# Side-chain swaps in a nanobody against CasE

The target was CasE from Pseudomonadota, a subunit of the CRISPR Cascade complex. The site considered here consisted mostly of β-strands, with a mixture of aromatic, aliphatic and charged side chains.

Target sequence: MYLSKVIIARAWSRDLYQLHQGLWHLFPNRPDAARDFLFHVEKRNTPEGCHVLLQSAQMPVSTAVATVIKTKQVEFQLQVGVPLYFRLRANPIKTILDNQKRLDSKGNIKRCRVPLIKEAEQIAWLQRKLGNAARVEDVHPISERPQYFSGDGKSGKIQTVCFEGVLTINDAPALIDLVQQGIGPAKSMGCGLLSLAPL

The binder was a 120-residue nanobody (VHH) with this starting sequence: EVQLVESGGGLVQPGGSLRLSCTTSTSLSRFIELGWYRQAPGKQRELVASIGINNYTEYADSMKGRFTISRDNARNTVFLEMNNLTTEDTAVYYCNAKKLVSFRRARDYWGQGTQVTVSS

A model of the two together, with the target as the first chain:
């Protein structure tokens, strides 16, 4: 697994949909593209373009659309009980029943996804997603402005929370799996990359 | 402003023991890490011991087995128990607290220090 610092050209970073399409250019030898990367937008709208931390199964390659600044291969050396810094951009949501009681194809009331707005609910959501892999010791959820996107005849918005804090490792293999799979929805929109660092 | 006040330093003979205390003006739970550092004359400040928000402790190699860091959240106090002291332990001892600012960044708070002198 690779971690890379990448700059996406301004022309490909106008919205999250274009940004995601721009990141695919880093993997030119992928004809049957199942997404196997996660990313975290670090700086948007700079003169050089969009700065992204990329986690990928394959080594990325610089192109005219996207420049790889540096890459390292990640070897996990996680030890149970060790505290770490963490950072996660996520899309914390809950499922509620449709307020107009419209029905799905099975005759059940439709379920709607709505964002979690209260910080206590956002922190509880994060701890549920971590499960037994890690315990959150300290965390600062930072609600972000909604981001709008359009592509393939669709448009939408996403509201994200950036979590920053300290966690303790409870189950190292389980935490490695979460890092590799990503946490929560909206991974194609720059959510789900769990970043870890020593204290 | 966060304030840290050390106490418990003084003069002790080789092989003796001291207990240092550091009281904070805010709850200890607001810090991701608390620690003790020391600086001998002519030397750089060095880590002695640290204790994390999760009670994970680290010690400098030369202090392992002789020094113990602990905390009492109810009294907003961090302790350093020092045993089998030698003249090489003579230094000013500083309390440190780290508060999370952002990913990989913490703000350090320091006390004014307490003198420990080990001499026969």
């Amino acid at each position: 697994m690779y971690l890379s610092k990448v700059i996406i050209a301004r022309a490909w970073s106008r919205d999250l949909y274009q940004l995601h399409q721009g990141l695919w250019h880093l993997f030119p030898n992928r004809p049957d593209a199942a997404r196997d990367f996660l990313f975290h937008v670090e700086k948007r709208n700079t003169p050089e373009g969009c700065h992204v931390l990329l986690q990928s199964a394959q080594m990325p390659v610089s192109t005219a659309v996207a420049t790889v600044i540096k890459t390292k291969q990640v070897e996990f050396q996680l030890q149970v009980g060790v505290p770490l810094y963490f950072r996660l951009r996520a899309n914390p949501i809950k499922t509620i029943l449709d307020n107009q009681k419209r029905l799905d194809s099975k005759g059940n009331i439709k379920r709607c996804r709505v964002p979690l707005i209260k910080e206590a609910e956002q922190i509880a959501w994060l701890q549920r997603k971590l499960g037994n892999a890690a315990r959150v010791e300290d965390v600062h959820p930072i609600s972000e402005r909604p981001q709008y996107f359009s592509g393939d005849g669709k448009s939408g918005k996403i509201q994200t929370v950036c979590f920053e804090g300290v966690l303790t490792i409870n189950d190292a293999p389980a935490l490695i799996d979460l890092v590799q799979q990503g946490i929560g929805p909206a991974k194609s929109m720059g959510c789900g990359l769990l970043s870890l660092a020593p204290l | 402003e966060v304030q840290l006040v050390e106490s418990g330093g003084g003069l002790v003979q080789p092989g003796g023991s001291l207990r240092l205390s550091c009281t904070t003006s805010t709850s200890l739970s607001r810090f991701i890490e608390l620690g003790w550092y020391r600086q001998a004359p002519g030397k750089q400040r060095e880590l002695v011991a640290s204790i994390g928000i999760n009670n994970y402790t680290e010690y400098a190699d030369s202090m392992k087995g002789r020094f113990t860091i602990s905390r009492d959240n109810a009294r907003n106090t961090v302790f350093l128990e020092m045993n089998n002291l030698t003249t090489e332990d003579t230094a000013v001892y500083y309390c440190n607290a780290k508060k999370l600012v952002s990913f990989r960044r913490a703000r350090d708070y320091w006390g004014q220090g307490t003198q420990v002198t080990v001499s026969s």

All structures and binding outcomes below were predicted by computation, and none was measured. Numbering runs sequentially along each chain, without an antibody scheme. Each design was made from the best one so far, called the reference. The first reference was the starting nanobody, which could not be placed reliably on CasE.

## 1. I53L

If tested, I53L should come out behind the reference. The swap kept this CDR2 side chain hydrophobic and moved its branch one carbon farther from the backbone. Neither version had a dependable pose, so no contact explained the loss.

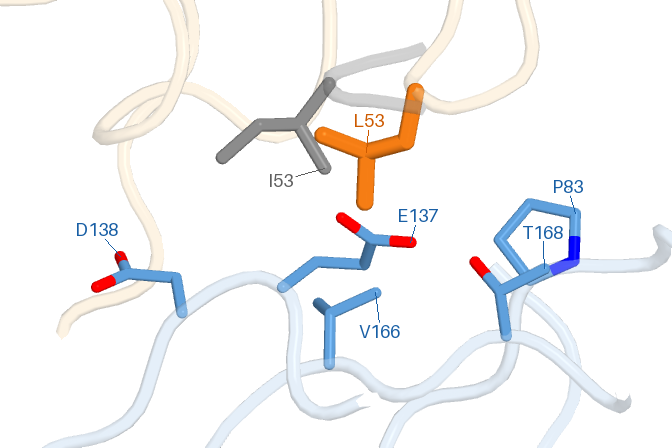
I53L is shown with target Pro83, Glu137 and Val166, with the old side chain gray, the new one orange and target residues blue. Throughout, dashed lines are the polar contacts of just the one model drawn; the description keeps to bonds found in a majority of the models.

## 2. L100I

Between L100I and the reference, the predicted binding advantage went to the reference. In CDR3, leucine became its β-branched isomer, which restricts the backbone more. Loop shape may have mattered, but the binding geometry was uncertain before and after.

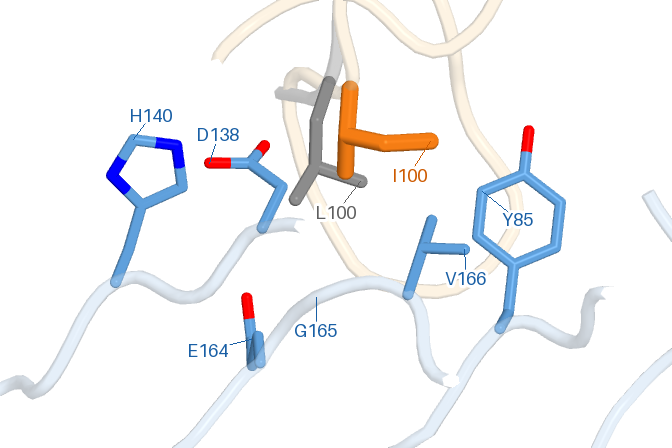
L100I is shown with target Tyr85, Asp138 and His140.

## 3. L100F/F103S

The computed consequence of L100F/F103S for complex formation was a loss. CDR3 gained an aromatic ring at position 100 and traded one for a small polar group at 103. No reliable pose emerged, and neither swap could be blamed alone.

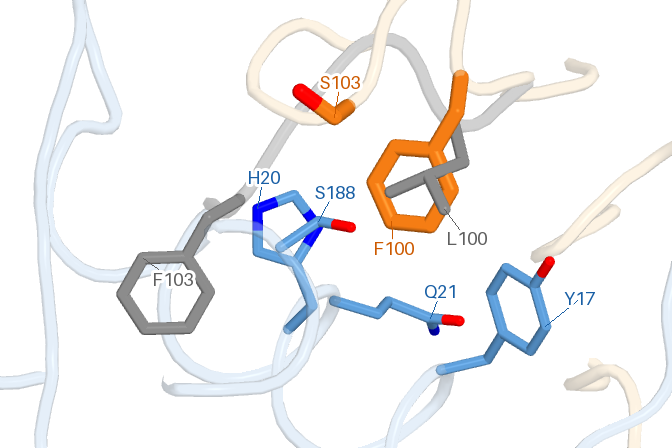
L100F/F103S is shown with target Tyr17, His20, Gln21 and Ser188.

## 4. N54F/S102R

With N54F/S102R, predicted affinity decreased relative to the reference. Small polar residues gave way to an aromatic ring in CDR2 and a long, positively charged side chain in CDR3. Their effects could not be separated, and the interface remained undefined.

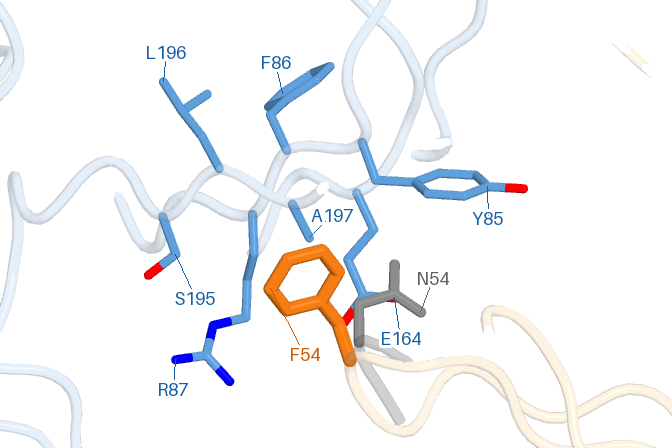
N54F is shown with target Tyr85, Phe86, Arg87 and Glu164.

## 5. I53M

Applied to the reference, I53M was predicted to disfavor binding. Methionine is flexible and, like leucine, lacks a β-branch. The two losses suggested that this CDR2 position preferred isoleucine's shape, although no trustworthy contacts were available to support the idea.

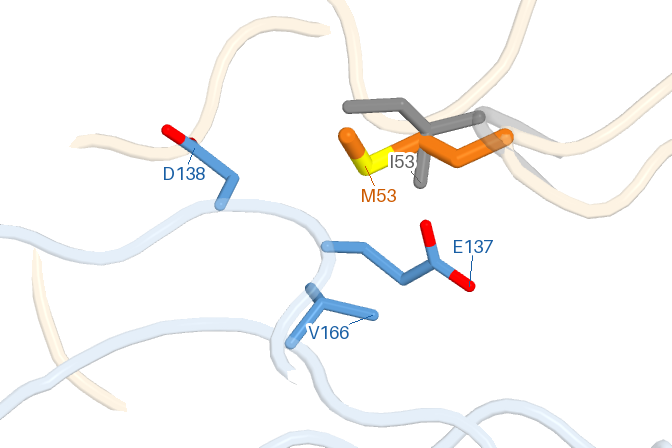
I53M is shown with target Glu137, Asp138 and Val166.

## 6. Y56D

In a test, Y56D would be expected to trail the reference. A broad aromatic side chain in CDR2 became a short carboxylate, which is costly to bury. With neither binder docked convincingly, the cause of the loss stayed open.

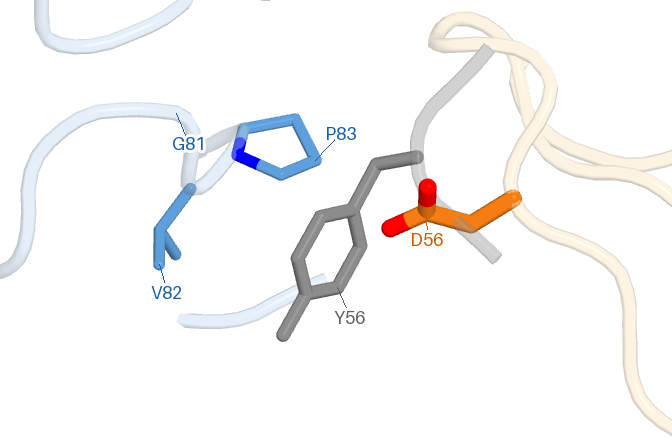
Y56D is shown with target Gly81, Val82 and Pro83.

## 7. N54M

Against N54M, the reference held the advantage in modelled binding. The swap replaced a hydrogen-bonding amide in CDR2 with a longer, nonpolar chain. Losing the amide may have hurt, but the poses were too uncertain to identify a partner.

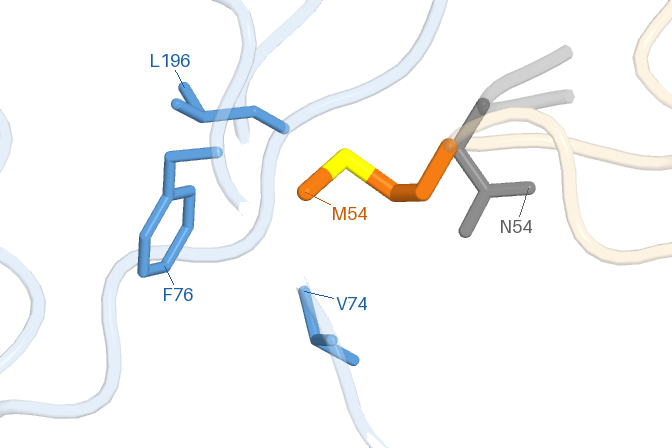
N54M is shown with target Val74, Phe76 and Leu196.

## 8. N54E

N54E brought a predicted loss in complex formation. Glutamate kept this CDR2 position polar but added length and negative charge, so polarity alone seemed insufficient. Again no pose settled, and the starting nanobody remained the reference.

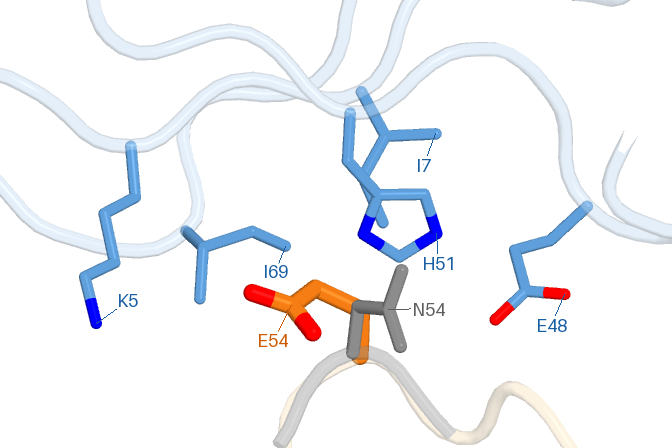
N54E is shown with target Lys5, Ile7, Glu48 and His51.

## 9. F103Y

With F103Y, predicted affinity increased greatly over the reference. Adding a hydroxyl to this CDR3 ring turned an uncertain placement into a well-defined one. Binder Tyr103 lay against target Tyr85, Phe86, Arg87, Glu164, Ser195 and Ala197.

That patch combined rings with charged and polar groups. Tyrosine plausibly suited it by keeping phenylalanine's flat packing surface while adding a tip able to form hydrogen bonds. This design became the reference.

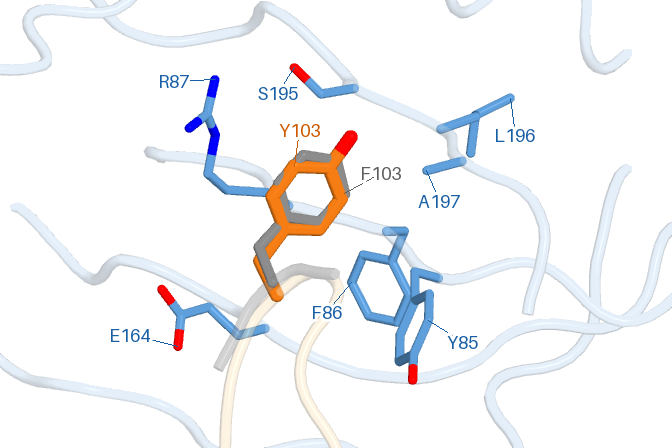
F103Y is shown with target Tyr85, Phe86, Arg87, Glu164, Ser195, Leu196 and Ala197.

## 10. S102N

If tested, S102N should fall far behind the reference. Binder Ser102 in CDR3 had only grazed target Tyr85 and Glu164, yet with asparagine the pose became unreliable. Such light contacts did not explain so large a loss. Perhaps the bigger side chain disturbed the loop beside binder Tyr103.

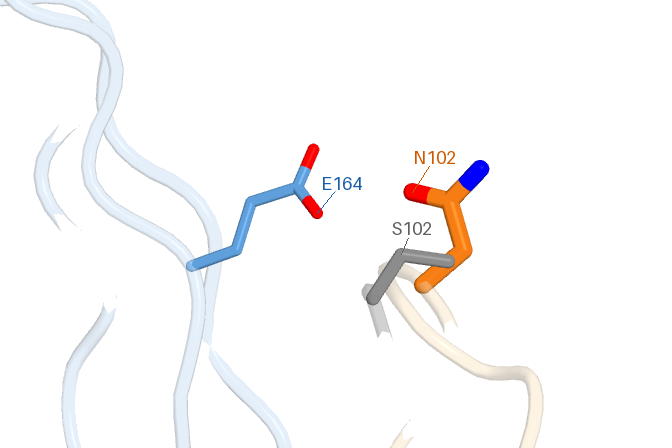
S102N is shown with target Glu164.

## 11. I32A/R104K

Compared with I32A/R104K, the reference had a large advantage in predicted binding. Binder Ile32 in CDR1 had rested against target Tyr85 and Val166, and binder Arg104 in CDR3 against target Tyr85 and Ala197. The variant had no dependable placement.

Alanine removed hydrophobic bulk, while lysine kept the charge but lost arginine's flat guanidinium group. Either swap, or both, could have weakened the packing around target Tyr85.

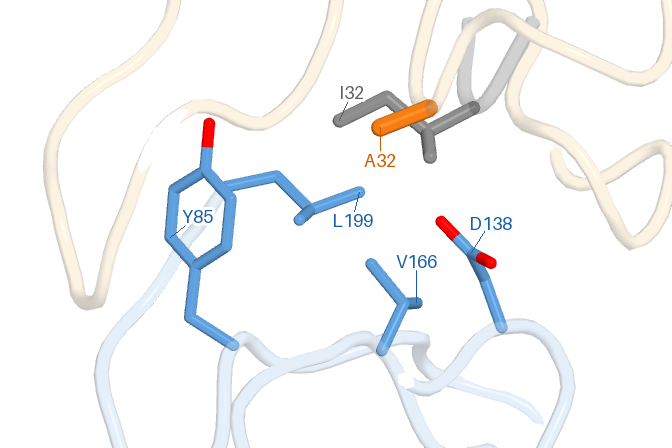
I32A is shown with target Tyr85, Asp138, Val166 and Leu199.

## 12. I32P

For complex formation, I32P meant a large computed loss. Isoleucine's contacts with target Tyr85 and Val166 gave way to an undefined interface. Proline is nonpolar too, but it has less reach and constrains the backbone, so it may have spoiled either the packing or the shape of CDR1.

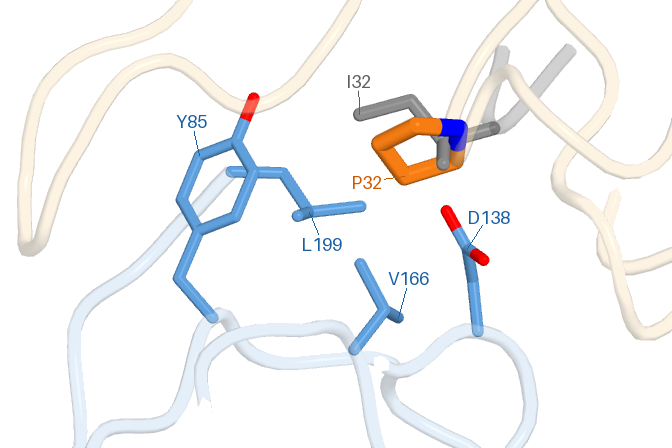
I32P is shown with target Tyr85, Asp138, Val166 and Leu199.

## 13. R105W

With R105W, modelled affinity dropped far below that of the reference. Binder Arg105 in CDR3 had made only glancing contact with target Tyr85, and the tryptophan variant could not be placed with confidence. That contact alone offered little explanation, though the bulky indole or the missing charge may have altered the loop.

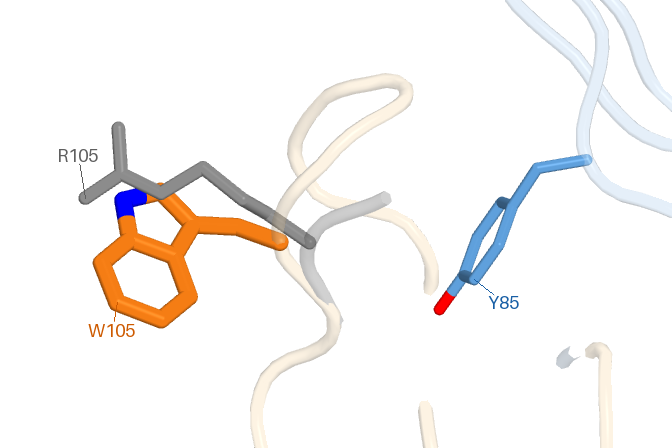
R105W is shown with target Tyr85.

## 14. G52Y

Applied to the reference, G52Y was predicted to favor binding strongly. Binder Gly52 in CDR2 had made no consistent contact with CasE, whereas Tyr52 reached target Pro83 and Leu199. Aromatic rings pack well against proline and leucine, so the gain probably came from covering an unused nonpolar patch. G52Y joined F103Y in the new reference.

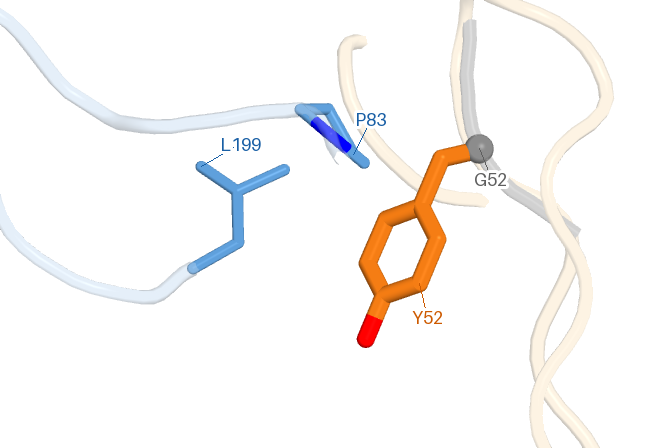
G52Y is shown with target Pro83 and Leu199.

## 15. E33A/E58K

In a test, E33A/E58K would be expected to come out ahead of the reference. Neither binder position, 33 in CDR1 or 58 in CDR2, touched the target consistently before or after, so contacts did not explain the gain.

Removing two carboxylates and adding a lysine made the binder more positive, which may have eased its approach to target Glu137, Asp138 and Glu164. Neither swap was tried alone, and both were carried forward.

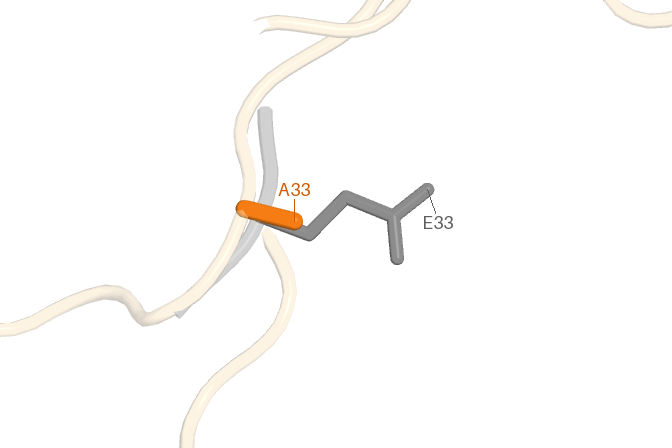
E33A is shown with no target residue near enough to be drawn.

## The resulting complex

The best design overall was design 15, carrying E33A/G52Y/E58K/F103Y. It was predicted to bind far better than the starting nanobody, through a confidently modelled interface.

Final sequence: EVQLVESGGGLVQPGGSLRLSCTTSTSLSRFIALGWYRQAPGKQRELVASIYINNYTKYADSMKGRFTISRDNARNTVFLEMNNLTTEDTAVYYCNAKKLVSYRRARDYWGQGTQVTVSS

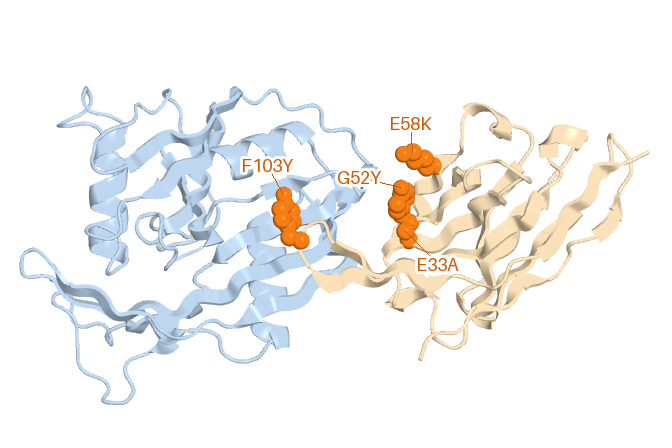
The whole final complex is shown with the target pale blue, the binder pale orange and the side chains of E33A/G52Y/E58K/F103Y as orange spheres.

## What CasE wants from a binder

The predictions favored close packing around target Tyr85 by aliphatic Ile32 and Leu100, aromatic Tyr103 and long, charged Arg104 of the binder. At position 103, tyrosine was strongly preferred to phenylalanine, and in the final model it also hydrogen-bonded to the backbone of target Leu196. Nearby, the backbone of binder Val101 hydrogen-bonded to target His140.

In CDR2, the models favored aromatic rings over target Pro83, supplied by binder Tyr52 and Tyr56. Binder Ile53 lay against target Glu137, while the short, polar Asn54 hydrogen-bonded to target Thr168 and the backbone of target Gly81. Outside the direct contacts, a less acidic pair at binder positions 33 and 58 was preferred.

The predictions argued most strongly against proline at binder position 32, the I32A/R104K pair, and the bulkier residues tried at the lightly contacting positions 102 and 105. They also disfavored the replacements tried at 53, 54, 56 and 100, although those comparisons preceded any reliable pose and so said less about the final interface.